Reshaping a nanobody against a DUF1330 protein

A single phenylalanine is the only aromatic residue at our site, a patch of strand, helix and loop on a DUF1330 domain-containing protein from Pseudomonadota.

The target sequence is: MIFFVDEKIEDYARFCEWFNTEAVSQLEALGGKVLVQGVNSEDEQNLRLVMELPDSETLERLVTDPEFTAARVSAGVHVDTTVLTVLKD

The binder starts as this nanobody: QGQLVESGGGLVQPGGSLRLSCADAGDFTFINVFAWYRQAPGKERELVARITSDEPPNYADFVKGRFTISRDNAKSTLYLQMNSLKPEDTAMYYCARAIVESDDDSLFRYWGQGTRVTVSA

Here is the predicted structure of the unmutated complex.
């Protein structure tokens, strides 16, 4: 399944330091991958991700995990702004 | 755990009002999609109202301005204000939660046990 992620972040470089190593590794361990990663060109605090995971249950388990949530906060994600959407290709 | 608990159902006369509540004991540190569904005896379960992030609520056509969905994030509570009730509104009312936005009902993974609404002359 393909998911779109929209969320506010403090700083894109700080996000990437965590995401490109630790978060990508966790996604791959769950059978997932990142398809698109970037920010709004007119608002670099607005993160945009497209990712693939086996199912919505796998994504829900990851985003509700307390350790993963704490890591996102430490990486500068405003977790109360996150919107997750299923994409149809 | 069952984290959604509905209340506020009961018996009312046509034209009456009820306010349904749904307590979500889950952690509200994440933006969620909430909905009210209803199921009359012998009928399929149907969407009544849906509320997401900061977007305007979405209502089924049969609501026609009679019901209002709202949420109180500070109290982790979802509401359905039901006015101008009709006998056709008699049903079991369920609150539901999803983490992922979609039109697909199968993505609502968290359901309450329901509260009964009976509208009779």
């Amino acid at each position: 399944m393909i998911f779109f992620v929209d969320e506010k972040i403090e700083d894109y470089a700080r996000f990437c330091e965590w995401f490109n190593t630790e978060a990508v590794s966790q996604l791959e361990a769950l059978g997932g991958k990142v398809l698109v990663q970037g920010v709004n060109s007119e608002d670099e605090q607005n993160l945009r991700l497209v990712m693939e995971l086996p199912d919505s249950e796998t994504l829900e388990r990851l985003v509700t995990d307390p350790e993963f949530t704490a890591a996102r906060v430490s990486a500068g994600v405003h977790v109360d702004t996150t919107v997750l959407t299923v994409l149809k290709d | 755990q069952g984290q959604l608990v509905e209340s506020g159902g009961g018996l009312v006369q046509p034209g009456g009002s009820l306010r349904l509540s749904c307590a979500d004991a889950g952690d509200f540190t994440f933006i969620n999609v909430f909905a009210w569904y209803r199921q009359a005896p012998g009928k399929e379960r149907e969407l009544v109202a849906r509320i997401t992030s900061d977007e305007p609520p979405n209502y089924a056509d049969f609501v026609k301005g009679r019901f209002t969905i709202s949420r109180d994030n500070a109290k982790s509570t979802l509401y359905l204000q039901m006015n101008s009730l009709k006998p056709e509104d008699t049903a079991m009312y369920y609150c539901a939660r999803a983490i992922v936005e979609s039109d697909d009902d199968s993505l609502f993974r968290y359901w309450g046990q329901g509260t009964r609404v009976t509208v009779s002359a």

Every structure and every change in binding here is computed, not measured. Residues are numbered sequentially along each chain, not by an antibody scheme. Each variant is made from the parent, the best design so far.

Might you tell me whether I31R+S53P+E101I+Y110T, spread over all three CDR loops, makes a weaker binder? Yes, it is predicted to be weaker. Neither the start nor this variant can be placed reliably on the target, so contacts cannot say why.

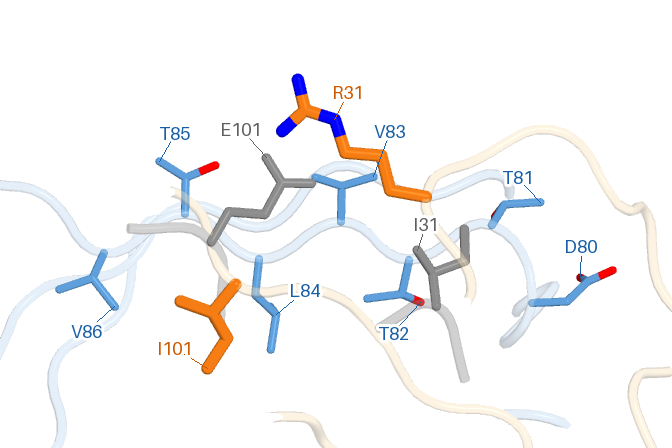
E101I and I31R by target Asp80 through Val86, with old side chains gray, new ones orange and target residues blue. Each close-up shows one of several predicted models, with close polar atoms joined by dashes; the text goes by what most predictions agree on, which may be fewer bonds.

Could you say whether I31R+S102T is likely to hurt the interaction? Yes, it is expected to hurt. CDR1 gains a positive charge and CDR3 a branched side chain, but there is still no dependable pose to interpret. The start remains the parent.

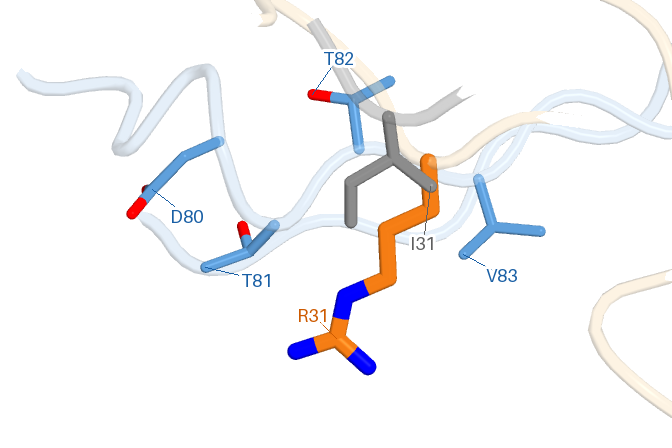
I31R by target Asp80, Thr81, Thr82 and Val83.

Does I31R+V100F weaken the interaction? No, the predicted interaction tightens, and a definite pose emerges. In CDR1, Arg31 lies against target Thr81 and Val83, and its backbone hydrogen-bonds to that of target Thr82. In CDR3, Phe100 settles among target Phe3, Ser56, Leu59, Glu60, Leu84 and Val86. A ring plausibly fills this largely hydrophobic patch between helix and strand better than valine, though the edits share the credit. Both carry forward.

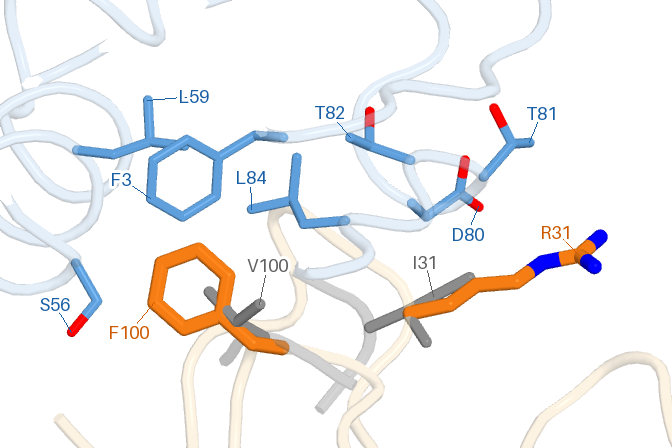
V100F and I31R with target Phe3, Leu59, Thr81, Thr82 and Leu84.

Would F100A+Y110R leave us with a weaker binder? Yes, far weaker by prediction, with no reliable pose. Alanine cannot span the patch that the binder's Phe100 covers, and the second edit removes the CDR3 tyrosine that hydrogen-bonds to target Glu60. Either loss could matter.

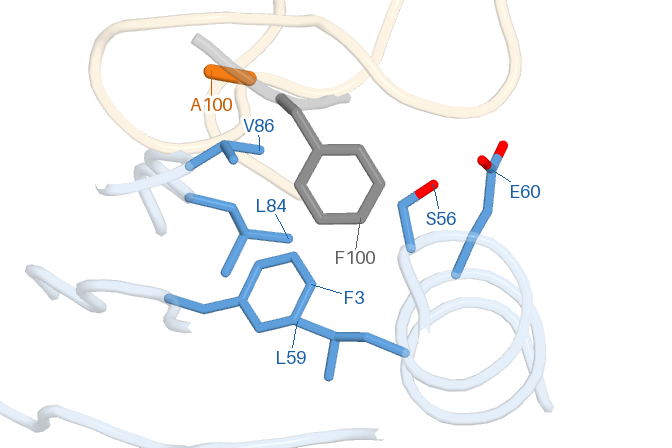
F100A laid onto the parent's pose, among target Phe3, Leu59, Leu84 and Val86.

Is F30D+R109P likely to hurt? Yes, predicted binding suffers greatly, and the pose becomes uncertain. The parent's Phe30, in CDR1, rests on target Thr64 and Thr82. Its Arg109, in CDR3, hydrogen-bonds to target Ser56, touches Glu57 and forms a salt bridge with Glu60. Aspartate probably replaces the ring poorly, while proline offers that acidic helix no charge.

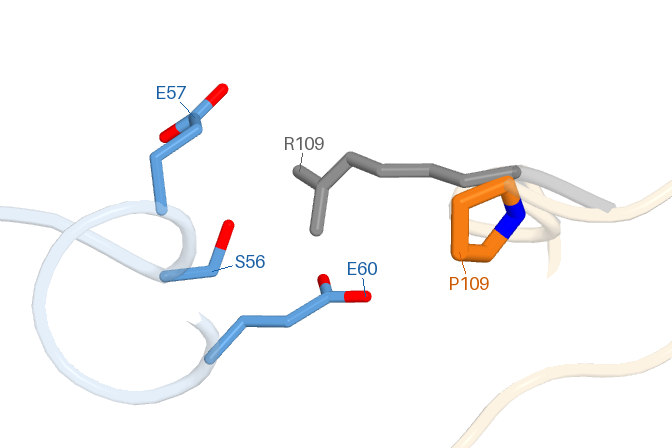
R109P laid onto the parent's pose, by target Ser56, Glu57 and Glu60.

Does F28I+D54W+E101R+R109Y loosen the complex? Yes, the computed interaction is far weaker, and no clear pose survives. The parent's Phe28 and Asp54 only graze the target, but its Glu101 lies along target Val83 and Thr85, pairing backbones with Leu84 and Val86. Disturbing that pairing or losing the Arg109 salt bridge may be responsible.

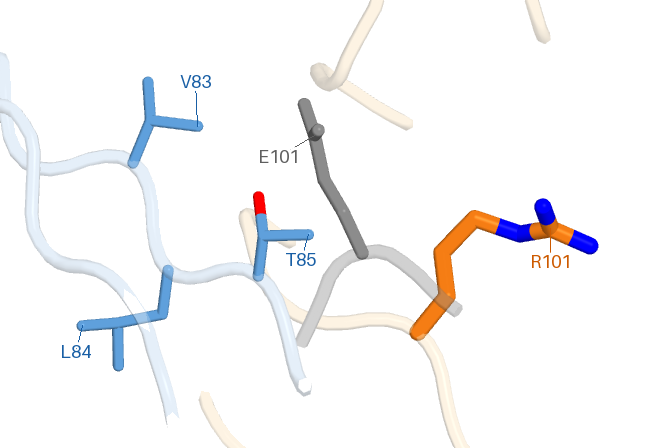
E101R by target Val83, Leu84 and Thr85.

Can you tell me whether E101D+R109Y makes a weaker binder? Yes, a much weaker one is predicted, again without a trustworthy pose. Aspartate keeps the charge at binder position 101 on a shorter side chain, and tyrosine cannot form a salt bridge with target Glu60. Suspicion of R109Y grows, but it is not isolated.

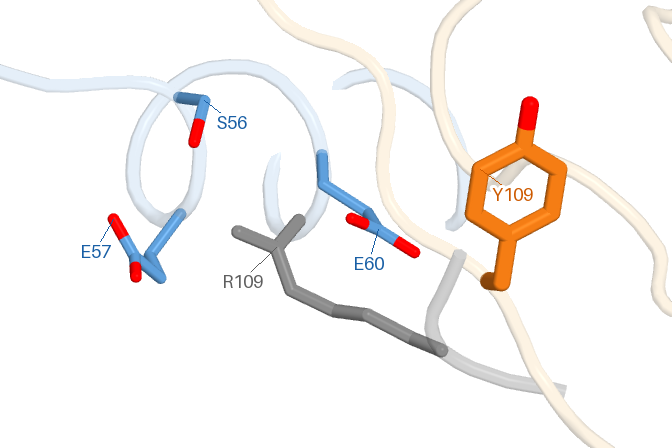
R109Y laid onto the parent's pose, by target Ser56, Glu57 and Glu60.

Would you expect F28Y+T29P to hurt the interaction? No, it is predicted to help greatly. Binder Pro29 keeps threonine's contacts with target Thr69 and Val79 and adds a backbone hydrogen bond to Arg72. Binder Tyr28 makes no lasting contact, where phenylalanine brushes target Val79 and Asp80. Elsewhere, binder Arg31 gains a hydrogen bond to the backbone of target Asp80, while binder Ile99 leaves target Leu84. Proline may stiffen CDR1 in a useful shape. This variant becomes the parent.

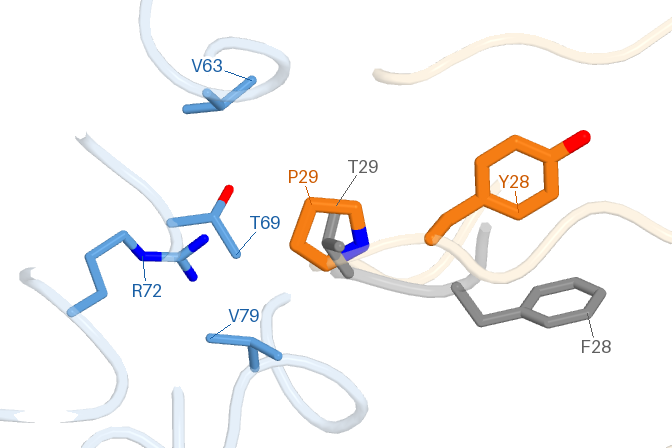
T29P and F28Y with target Val63, Thr69, Arg72 and Val79.

Does F30G+R31P+P57T+N58K weaken the interaction? Yes, modelled binding falls sharply. The parent's Phe30 covers target Val63, Thr64 and Thr82 and pairs backbones with Val79, whereas glycine hardly reaches the helix. Binder Pro31 meets target Val63, Thr82 and Leu84 without arginine's hydrogen bonds, and binder Pro29 trades its contacts for target Thr64. The CDR2 edits stay clear of the target, so the rearranged CDR1 is the likelier cause.

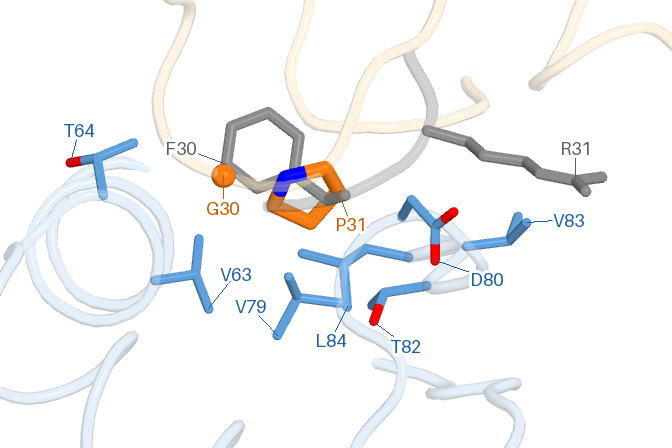
R31P and F30G with target Val63, Thr64, Val79, Thr82 and Leu84.

I wonder, does F30G+R31M make this a weaker binder? Yes, far weaker, by prediction. The ring is gone again, and binder Met31 shifts onto target Val63, Thr82 and Leu84, giving up arginine's hydrogen bonds. Binder Pro29 and Glu101 also lose their bonds to target Arg72 and Val86, respectively. A hydrophobic neighbour apparently cannot make up the loss.

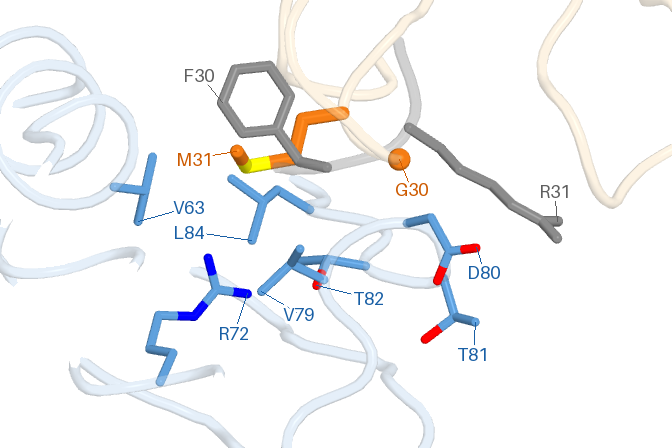
R31M and F30G with target Val63, Arg72, Asp80, Thr82 and Leu84.

Could you say whether F30L+F100H is likely to hurt? Yes, it is expected to hurt badly, and the placement turns unreliable. Leucine offers target Val63 and Thr64 less surface than phenylalanine, and histidine brings a smaller, polar ring to target Phe3, Leu59 and Leu84. Both edits plausibly erode hydrophobic packing.

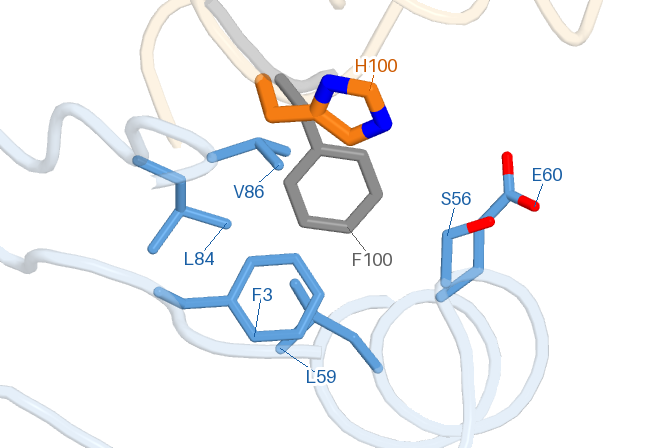
F100H among target Phe3, Leu59, Leu84 and Val86.

Does R31L+F100H weaken the binder's hold? Yes, the predicted hold is much weaker, with no settled pose. Leucine's side chain cannot donate arginine's hydrogen bond to target Asp80. Histidine again accompanies a large loss, which suggests, without proving, that its patch prefers a nonpolar ring.

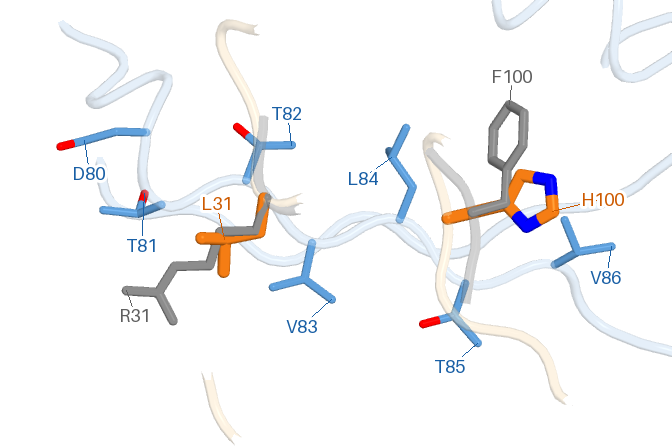
F100H and R31L by target Asp80 through Val86.

Might F30Y+L107I give a weaker binder? Yes, the computed binding is far weaker. Yet binder Tyr30 keeps every contact of phenylalanine. In CDR3, position 107 loses its light touch on target Ser56 and Val86, while binder Phe100 leaves target Glu60 and binder Ser102 leaves target Val86. The added hydroxyl may be costly to bury, but these modest changes do not explain so large a drop.

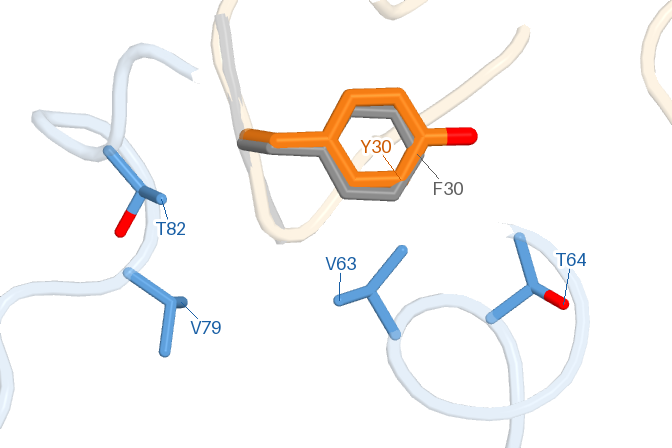
F30Y with target Val63, Thr64, Val79 and Thr82.

Is V33T+E55G+P56S+A98S likely to harm the interaction? No, it is predicted to help. None of these binder positions steadily touches the target, before or after. Binder Ile99 regains target Leu84, while binder Phe100 loses target Glu60, and binder Glu101 loses target Thr85 and its backbone bond to Val86. The contacts do not account for the gain, which may come from loop shape. All four edits carry forward.

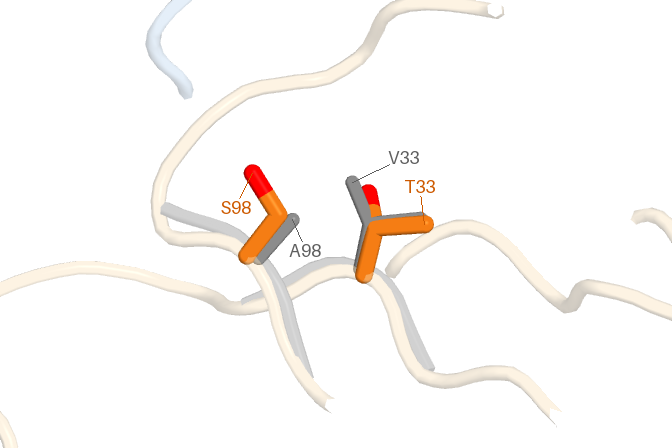
V33T and A98S, with no target residue near enough to draw.

Does P29M+F30I weaken the interaction? Yes, severely, according to the prediction. Binder Met29 keeps target Thr69 and Arg72 but loses Val79. Binder Ile30 exchanges target Thr64 for Leu84 and drops the backbone bond to Val79. A flexible side chain beside a branched one seems to seat CDR1 less well.

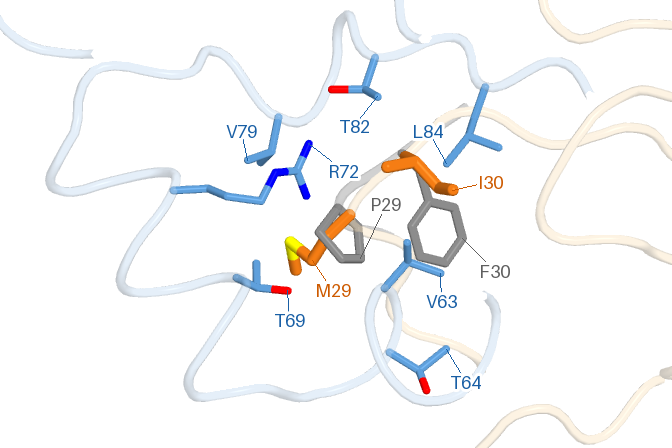
P29M and F30I with target Thr64, Thr69, Arg72, Val79 and Leu84.

Would you say R31L+E101A makes a weaker binder? Yes, a far weaker one is predicted, and its pose is unresolved. The parent's Arg31 and Glu101 both lean on target Val83, pairing backbones with Thr82 and Leu84, respectively. Leucine and alanine could form those backbone bonds too, so the longer polar side chains may help hold the loops in place.

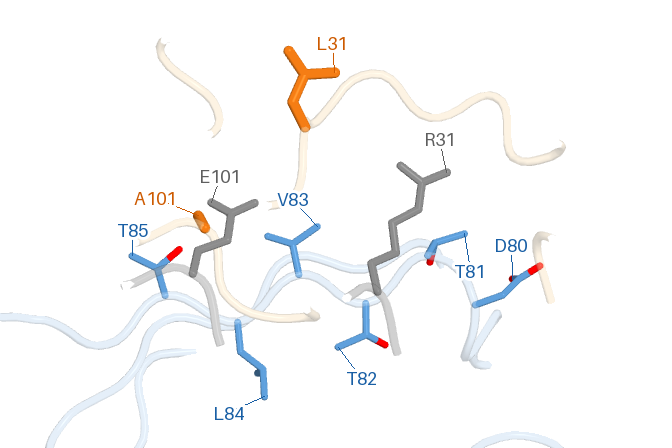
E101A and R31L by target Asp80 through Thr85.

The best design overall carries F28Y+T29P+I31R+V33T+E55G+P56S+A98S+V100F. It has a confidently modelled interface and is predicted to bind far better than the start.

Its sequence is: QGQLVESGGGLVQPGGSLRLSCADAGDYPFRNTFAWYRQAPGKERELVARITSDGSPNYADFVKGRFTISRDNAKSTLYLQMNSLKPEDTAMYYCARSIFESDDDSLFRYWGQGTRVTVSA

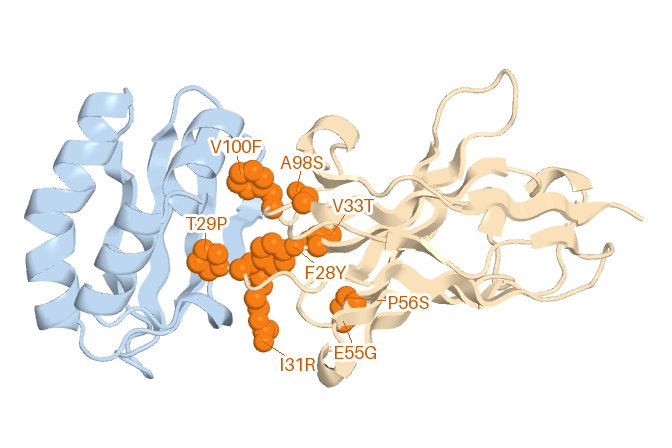
The whole final complex, target pale blue and binder pale orange, with side chains that differ from the start as orange spheres.

What, then, does this target want? Edits always come in groups here, so each preference is an inference. The predictions favor phenylalanine at binder position 100, against target Phe3, Leu59, Leu84 and Val86, and another at binder position 30, against target Val63, Thr64 and Thr82. They favor a rigid binder Pro29 beside target Thr69 and Val79, and the binder's long, polar Arg31 and Glu101 pairing backbones with target Thr82 and Leu84. Facing the target's acidic Glu57 and Glu60, they favor the positive charge of binder Arg109 and the hydrogen-bonding ring of binder Tyr110.

They disfavor variants that shrink either phenylalanine or make it more polar, replace Arg31 with a nonpolar residue, alter Glu101, or strip the charge from Arg109. Binder loop positions away from direct contact appear to leave more room for change.